The target is a YCII-related domain-containing protein from Lactococcus lactis, possibly a single domain of it: MFLVEINIKETELNKLTETEATMMLEQHRKWFNNYAEKGTFLLVGPFKNSGMSGMIISKNDNIELLQAIISEDVYYPNLAEYSIREFSANIISDKLKNYKGE

The starting binder is a nanobody: QVQLAESGGGLVQAGGSLRLSCAASGRTDSIKALGWFRQAPGKERDFVAGIFVIDDTTYYADSVKGRFTITRDNYKNTLYLQMDSLKPEDTAVYYCKGILGPISTGEPLVVWGQGTLVTVSS

Structure prediction before any mutation:
Amino acid sequence: MFLVEINIKETELNKLTETEATMMLEQHRKWFNNYAEKGTFLLVGPFKNSGMSGMIISKNDNIELLQAIISEDVYYPNLAEYSIREFSANIISDKLKNYKGE
Amino acid sequence: QVQLAESGGGLVQAGGSLRLSCAASGRTDSIKALGWFRQAPGKERDFVAGIFVIDDTTYYADSVKGRFTITRDNYKNTLYLQMDSLKPEDTAVYYCKGILGPISTGEPLVVWGQGTLVTVSS
């Protein structure tokens, strides 16, 4: 599995109008919602109290496929910073779905 | 580099129609979004319409919804704005804008065209 962290560069977005920044955020949400619906992104959420940042747990077998998916994000490559770390999901609680939105 | 060039502005009577074009040249594969802005005399540049290259999702300012249609032709690298039911309040210089996804550091995030004047007479 992959952990993806996304840190959106607010200083770069401030160079756009408020309307444009809103539209880009909507496009970003469309991107991760589409991959969540496909089952590629298994967990998506913002970091609390951390600016415009968030994380994705992705199921991909292949880092190159994940990098291609990330390149579709509206903020790629220079409006956000993307970090990718592969990990083994040794334990997954059956209760994880109970915490949606928390 | 990306260059944008607008055309199709002119004088039109209220209720009439006009089509603007914006030709993109240079590294057009770096464009993530294209849009139209307008500036009336003595006012700031305001958003009119935009389109995202990845999926052609479109956005409109409330003041132009239902009257204006943004489209693009990927083969010609050309953005269009079809303006119908024009009002005197639509009188402005119309600018094409690109939001770029640069591959290299130091490349600009935004590129503007030079503008085309639209005058709507009552």

The site on the target includes a helical face bearing Glu20, Met23, Met24, Gln27 and Lys30, a loop from Asp73 to Leu79, and a patch around Leu16. Residues are numbered sequentially along each chain, not by an antibody scheme. Every structure and outcome here is computed, with a predicted interface score taking the place of measurement. All substitutions are in the binder, and each mutant is made from the running best and compared with it.

## Mutant 1: positions 103 and 109

Problem: In CDR3, Ile103 has no steady target contact, while Leu109 rests on target Leu16 and Leu79. What do I103L and L109W do?

Solution: Predicted affinity increases, and both substitutions are carried forward. Trp109 hydrogen-bonds to target Glu12 and packs against Glu12, Lys15, Leu16, Asn78 and Leu79. Leu103 makes no steady contact, so the broad indole is the likelier cause, though the pair is not separated.

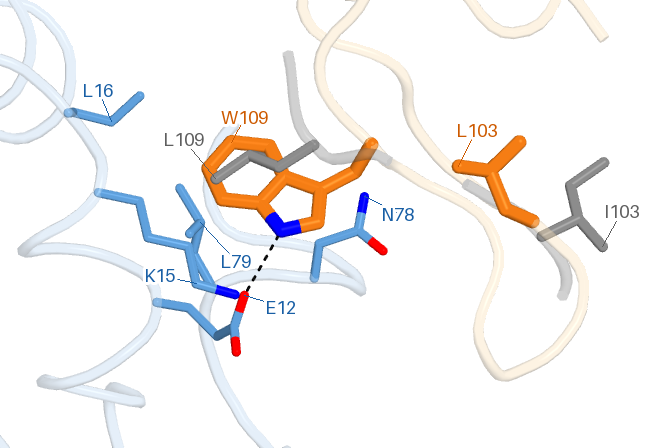
L109W and I103L near target Glu12, Leu16 and Leu79, with old side chains gray, new ones orange and target residues blue. Each close-up shows one of several predicted models, with close polar atoms joined by dashes; some don't hold up in repeat predictions, and the text doesn't count them.

## Mutant 2: position 32

Problem: Lys32 in CDR1 hydrogen-bonds to the target backbone at Ser71, Asp73 and Tyr76. How does K32V fare?

Solution: It is predicted to diminish binding sharply, and no reliable complex emerges. Lysine's charged amine probably anchors backbone carbonyls, which a short, nonpolar valine cannot do.

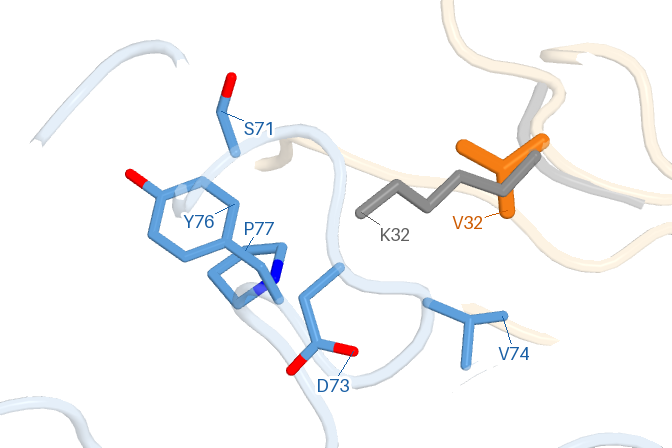
K32V beside target Ser71, Asp73 and Tyr76.

## Mutant 3: positions 52 and 100

Problem: Phe52 in CDR2 lies against target Met23, Met24, Gln27 and Val74, and the backbone of Leu100 in CDR3 bonds to target Asn78. What follows from F52N with L100E?

Solution: The mutant is far inferior by the score, and its placement is uncertain. Losing the ring from a largely hydrophobic patch is a plausible cause, but Glu100 may contribute.

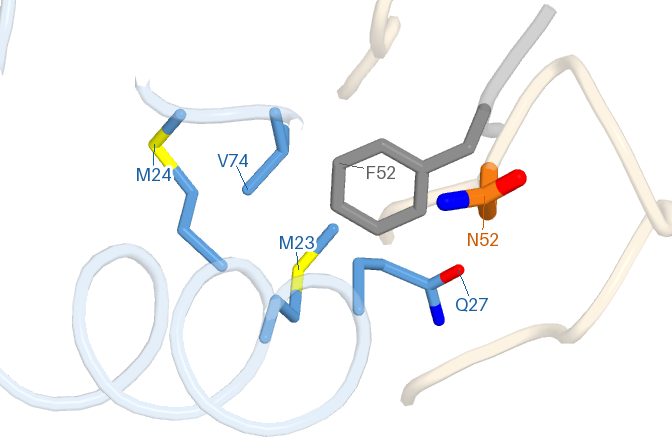
F52N with target Met23, Met24, Gln27 and Val74.

## Mutant 4: position 52

Problem: What happens when F52S alone replaces the ring that covers target Met23, Met24, Gln27 and Val74?

Solution: The modelled interaction gets much weaker. Ser52 hydrogen-bonds to Gln27 but reaches neither methionine nor Val74. A new polar bond apparently cannot repay the lost hydrophobic packing.

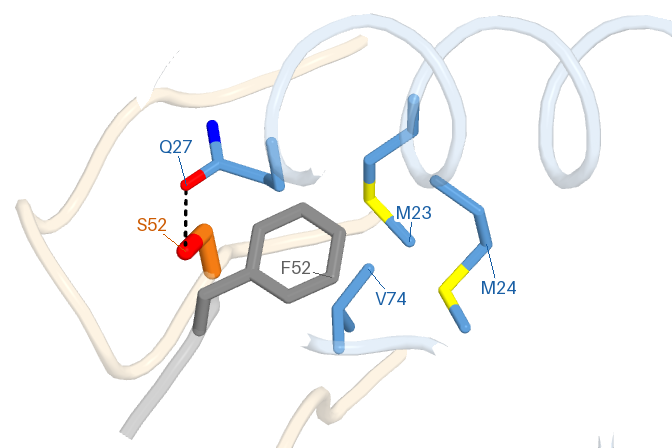
F52S with target Met23, Met24, Gln27 and Val74.

## Mutant 5: position 102

Problem: Pro102 in CDR3 sits against target Pro77. What is the effect of P102T?

Solution: It is predicted to boost binding and joins the running best. Thr102 hydrogen-bonds to target Asn78 through both backbone and side chain, and binder Leu103 now packs on target Pro77. Threonine offers a backbone NH and a hydroxyl that proline lacks, which probably suits the asparagine's amide.

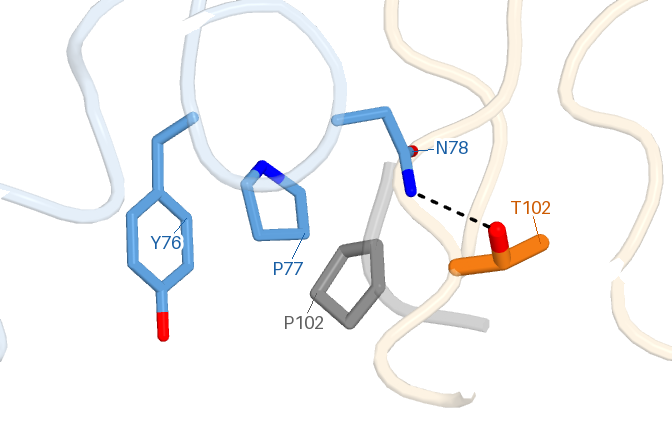
P102T beside target Tyr76, Pro77 and Asn78.

## Mutant 6: positions 52 and 59

Problem: In CDR2, Phe52 and Tyr59 both touch target Met23, and Phe52 also meets Met24, Gln27 and Val74. How do F52W and Y59S perform?

Solution: Predicted affinity decreases greatly, with no dependable pose. Tryptophan may be too bulky, serine may leave Met23 exposed, or both.

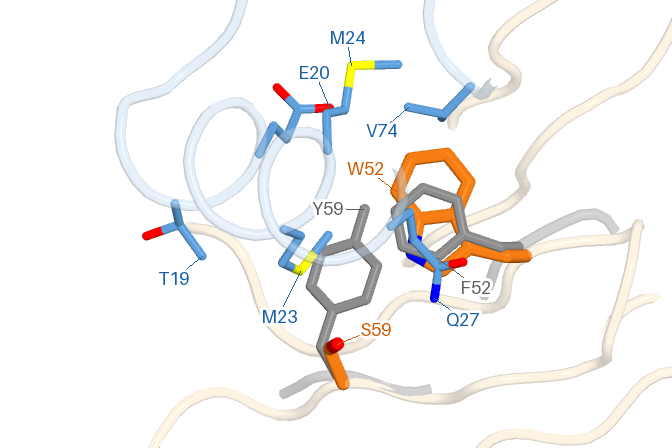
F52W and Y59S near target Met23, Met24, Gln27 and Val74.

## Mutant 7: positions 59 and 103

Problem: Binder Tyr59 rests on target Met23, and binder Leu103 on target Tyr76 and Pro77. What do Y59F and L103I change?

Solution: The score is about level, so the running best stands. Phe59 still packs on Met23, suggesting that the hydroxyl is dispensable. Ile103 only grazes Pro77, at no evident net cost.

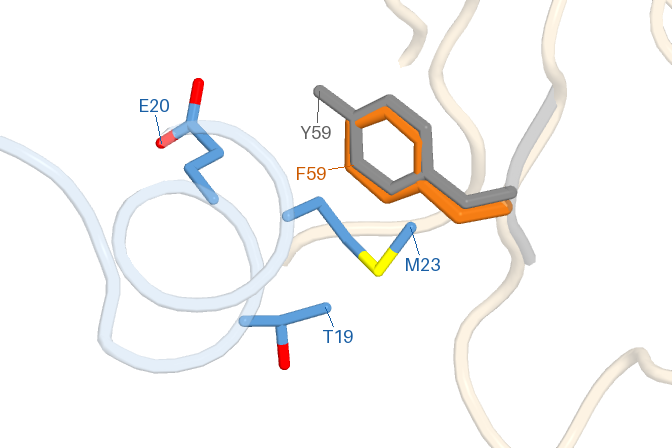
Y59F with target Thr19, Glu20 and Met23.

## Mutant 8: positions 103 and 109

Problem: Binder Leu103 contacts target Tyr76 and Pro77, while binder Trp109 bonds to target Glu12 and covers Lys15, Leu16, Asn78 and Leu79. What comes of L103F with W109H?

Solution: The modelled interaction gets weaker. His109 still bonds to Glu12 but loses Leu16 and Asn78, and Phe103 shifts to Glu12, Asn78 and Leu79. The smaller ring at 109 may cover too little, though the shift at 103 could also matter.

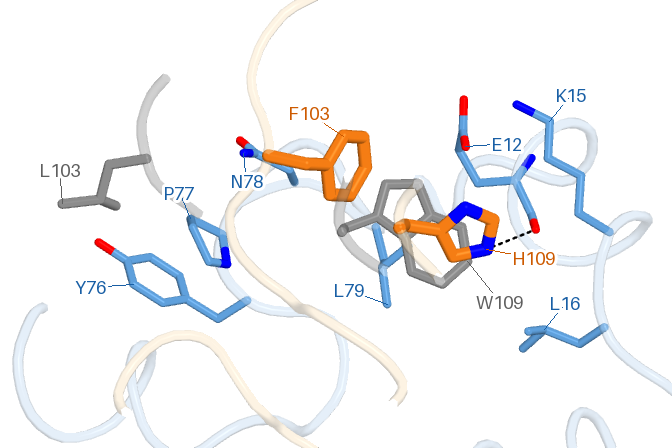
W109H and L103F among target Glu12, Leu16, Pro77, Asn78 and Leu79.

## Mutant 9: position 109

Problem: Binder Trp109 spans target Glu12, Lys15, Leu16, Asn78 and Leu79. Where does W109F alone leave the design?

Solution: It is inferior by the score. Phe109 keeps Lys15, Leu16 and Leu79 but loses Asn78 and the bond to Glu12. Together with the histidine mutant, this suggests that the patch favors both the indole's breadth and its NH donor.

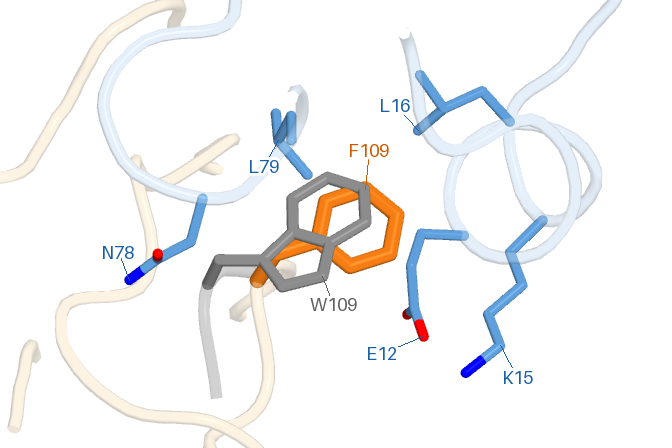
W109F with target Glu12, Lys15, Leu16, Asn78 and Leu79.

## Mutant 10: positions 55 and 109

Problem: Asp55 in CDR2 hydrogen-bonds to target Gln27 and forms a salt bridge with target Lys30, and binder Trp109 fills the patch around target Leu16. What do D55I and W109Q do?

Solution: The pair is predicted to diminish binding severely, and the binder finds no convincing position. A charge pair and a large ring disappear together, so either loss could be responsible.

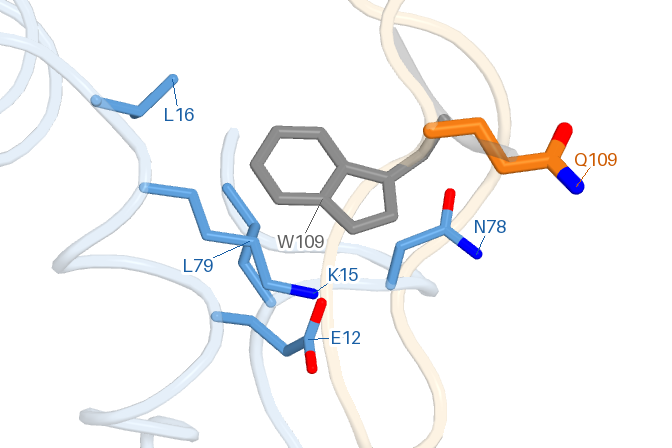
W109Q, laid onto the earlier design's pose, near target Glu12, Leu16 and Leu79.

## Mutant 11: position 57

Problem: Thr57 in CDR2 hydrogen-bonds to target Lys30. How does T57L compare?

Solution: Predicted affinity is essentially unchanged, and the substitution is not kept. Leu57 only brushes target Met23 and Gln27. The lost bond seems to matter little, perhaps because binder Asp55 still pairs with Lys30.

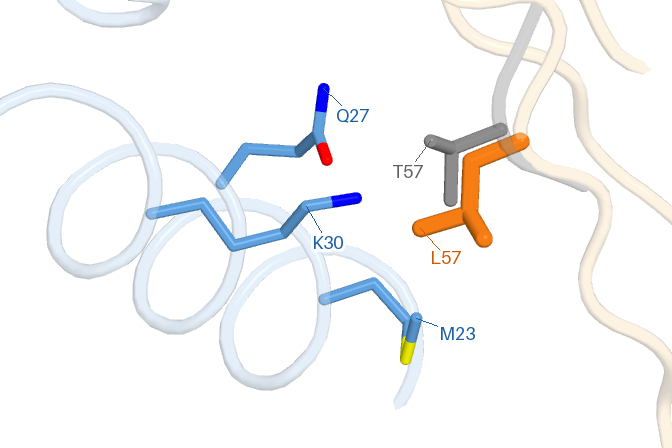
T57L beside target Met23, Gln27 and Lys30.

## Mutant 12: positions 52 and 55

Problem: Binder Phe52 covers target Met23, Met24, Gln27 and Val74, and binder Asp55 engages target Gln27 and Lys30. What results from F52T with D55S?

Solution: The score falls steeply, and no pose can be trusted. Small hydroxyl side chains presumably replace neither the ring's packing nor the salt bridge.

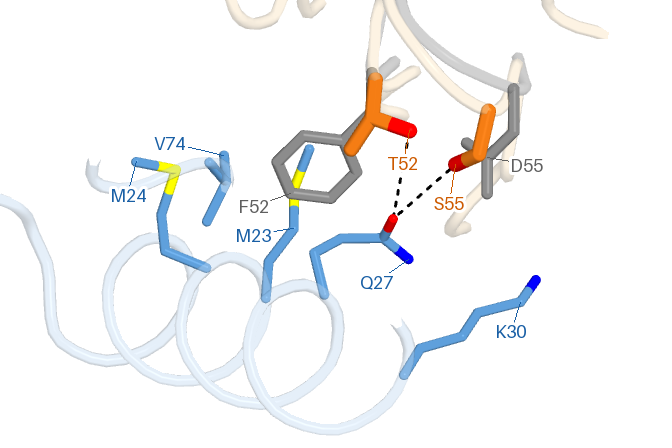
F52T and D55S near target Met23, Met24, Gln27 and Lys30.

## Mutant 13: position 52

Problem: F52L puts a branched hydrophobic side chain where the ring meets target Met23, Met24, Gln27 and Val74. What is the result?

Solution: The modelled interaction becomes far weaker, without a settled pose. Hydrophobicity alone is apparently not enough, and the size and flat shape of phenylalanine probably count too.

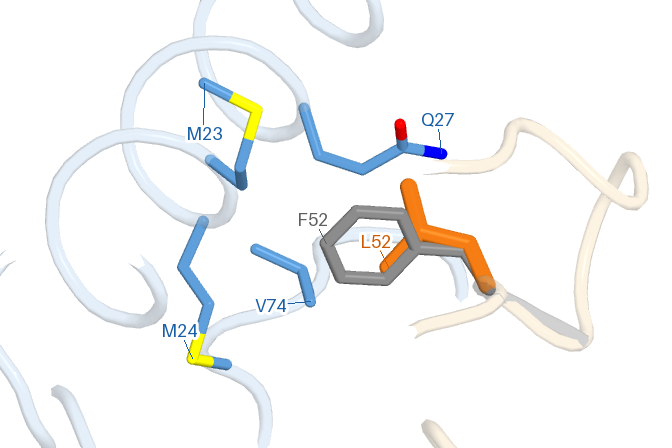
F52L, laid onto the earlier design's pose, with target Met23, Met24, Gln27 and Val74.

## Mutant 14: positions 52 and 55

Problem: Binder Phe52 packs on the target's methionines at 23 and 24, and binder Asp55 pairs with target Lys30. How do F52Q and D55H fare?

Solution: They are far inferior by the score and yield no reliable complex. Glutamine is polar and histidine lacks the negative charge. Since other changes at 52 are so costly alone, this says little about position 55.

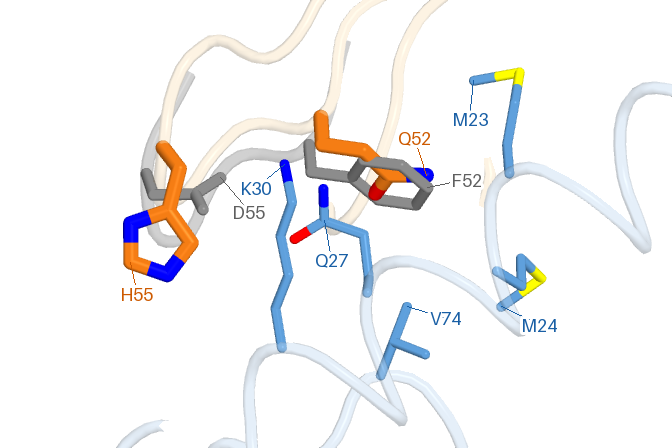
F52Q and D55H near target Met23, Met24, Gln27 and Lys30.

## Mutant 15: positions 32 and 52

Problem: Binder Lys32 bonds to the target backbone at Ser71, Asp73 and Tyr76, and it shares target Val74 with binder Phe52. What follows from K32L with F52N?

Solution: Predicted affinity decreases drastically, and the binding mode is unresolved. Leucine has no amine for those bonds and asparagine has no ring, so two neighboring anchors are probably lost.

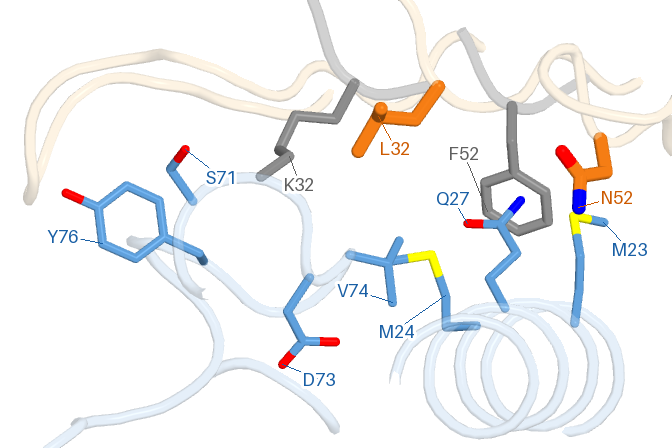
K32L and F52N among target Met23, Met24, Asp73, Val74 and Tyr76.

## Mutant 16: position 101

Problem: Gly101 in CDR3 lightly touches target Tyr76, Pro77 and Asn78. What does G101N do?

Solution: It is predicted to diminish binding. Asn101 packs on Pro77, while binder Asp55 loses its bond to target Gln27. The contacts give no clear explanation, though glycine may allow a loop shape that a side chain disturbs.

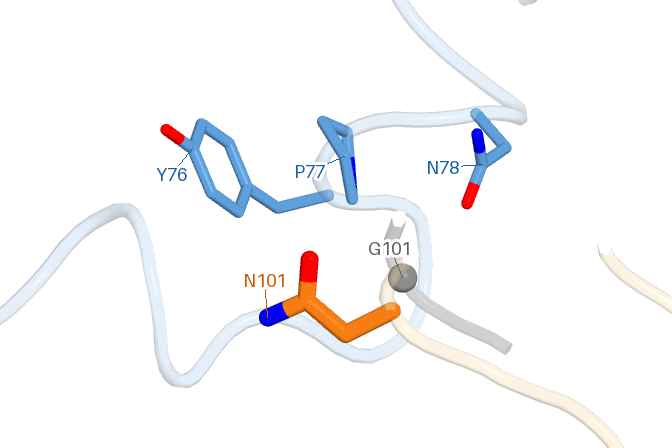
G101N beside target Tyr76, Pro77 and Asn78.

## Mutant 17: positions 32 and 101

Problem: Binder Lys32 holds the target backbone at Ser71, Asp73 and Tyr76, and binder Gly101 skims target Tyr76 to Asn78. How do K32V and G101L perform?

Solution: The modelled interaction gets much weaker, with no credible pose. K32V already has a large cost alone, so the effect of Leu101 cannot be read.

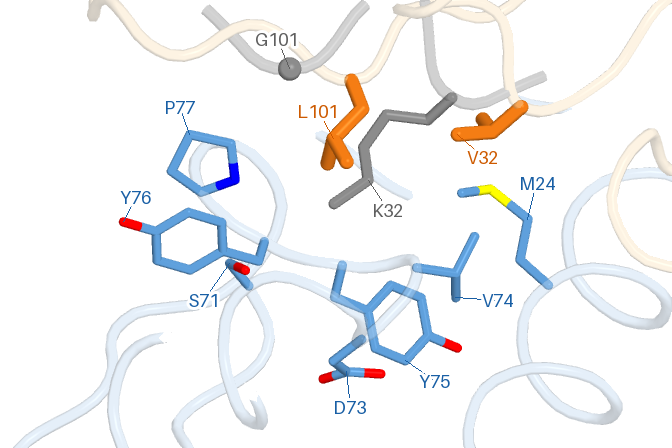
K32V and G101L near target Ser71, Asp73, Val74, Tyr76 and Pro77.

## Mutant 18: positions 33 and 105

Problem: Neither Ala33 in CDR1 nor Thr105 in CDR3 has a steady target contact. What comes of A33V with T105P?

Solution: The mutant is superior by the score and becomes the running best. Val33 only grazes target Met24 and Val74, and Pro105 makes no steady contact, so the contacts hardly explain the gain. Valine may fill a small gap, or proline may stiffen the loop.

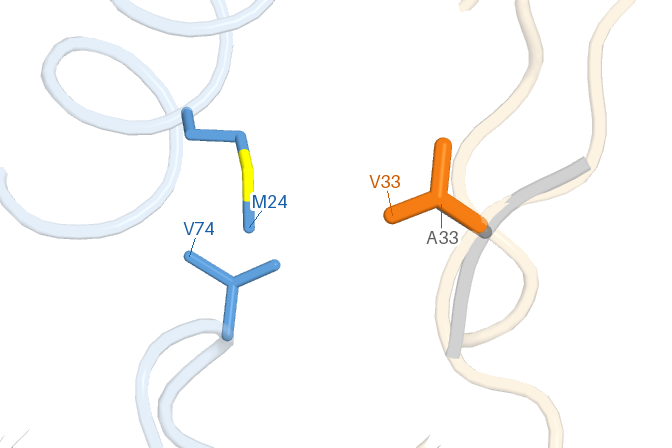
A33V beside target Met24 and Val74.

## Mutant 19: positions 54 and 102

Problem: Ile54 in CDR2 leans on target Glu72, and binder Thr102 hydrogen-bonds to target Asn78. What do I54Y and T102Y change?

Solution: Predicted affinity decreases markedly, and neither is kept. Tyr54 adds a hydrogen bond to Glu72, but Tyr102 leaves Asn78 and just skims target Ser71. Losing threonine's bonds is a likely cause, although it is not isolated.

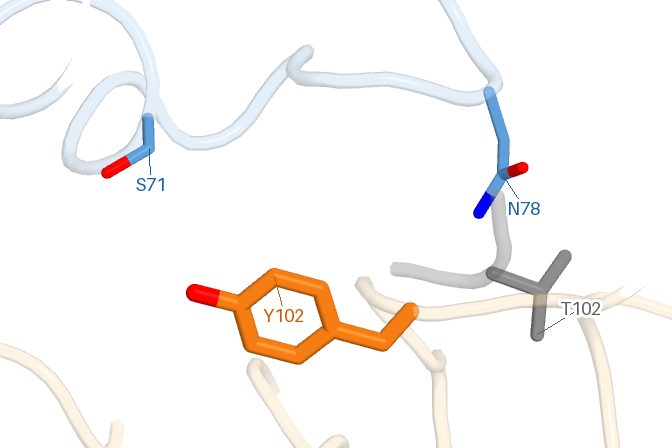
T102Y with target Ser71 and Asn78.

## The overall best

Mutant 18 is the overall best, carrying A33V, P102T, I103L, T105P and L109W. It is far superior to the start by the score, and its interface is predicted with confidence.

Its sequence is: QVQLAESGGGLVQAGGSLRLSCAASGRTDSIKVLGWFRQAPGKERDFVAGIFVIDDTTYYADSVKGRFTITRDNYKNTLYLQMDSLKPEDTAVYYCKGILGTLSPGEPWVVWGQGTLVTVSS

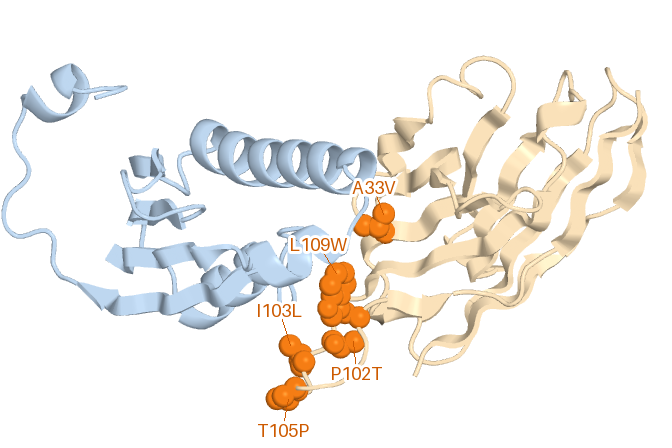
The whole final complex, with the target pale blue, the binder pale orange and side chains that differ from the start as orange spheres.

## What this target wants

The predictions favor three main anchors on the binder. Lys32 supplies a long, charged donor to the target backbone at Ser71, Asp73 and Tyr76. Phe52 lays a flat ring over target Met23, Met24, Gln27 and Val74. Trp109 covers target Leu16, Asn78 and Leu79 while bonding to Glu12. They also favor a small hydrogen-bonding residue, threonine, at binder position 102 facing target Asn78, and Val33 with Pro105 as a pair.

Salt bridges from binder Asp55 to target Lys30 and from binder Lys97 to target Glu20 persist, though neither is tested alone. Binder position 57 tolerates leucine, and phenylalanine at 59 with isoleucine at 103 makes little difference.

The predictions argue against short nonpolar residues at 32, smaller rings at 109 and asparagine in place of Gly101. Every mutant that replaces Phe52 scores far lower, even when it gains a hydrogen bond or stays hydrophobic.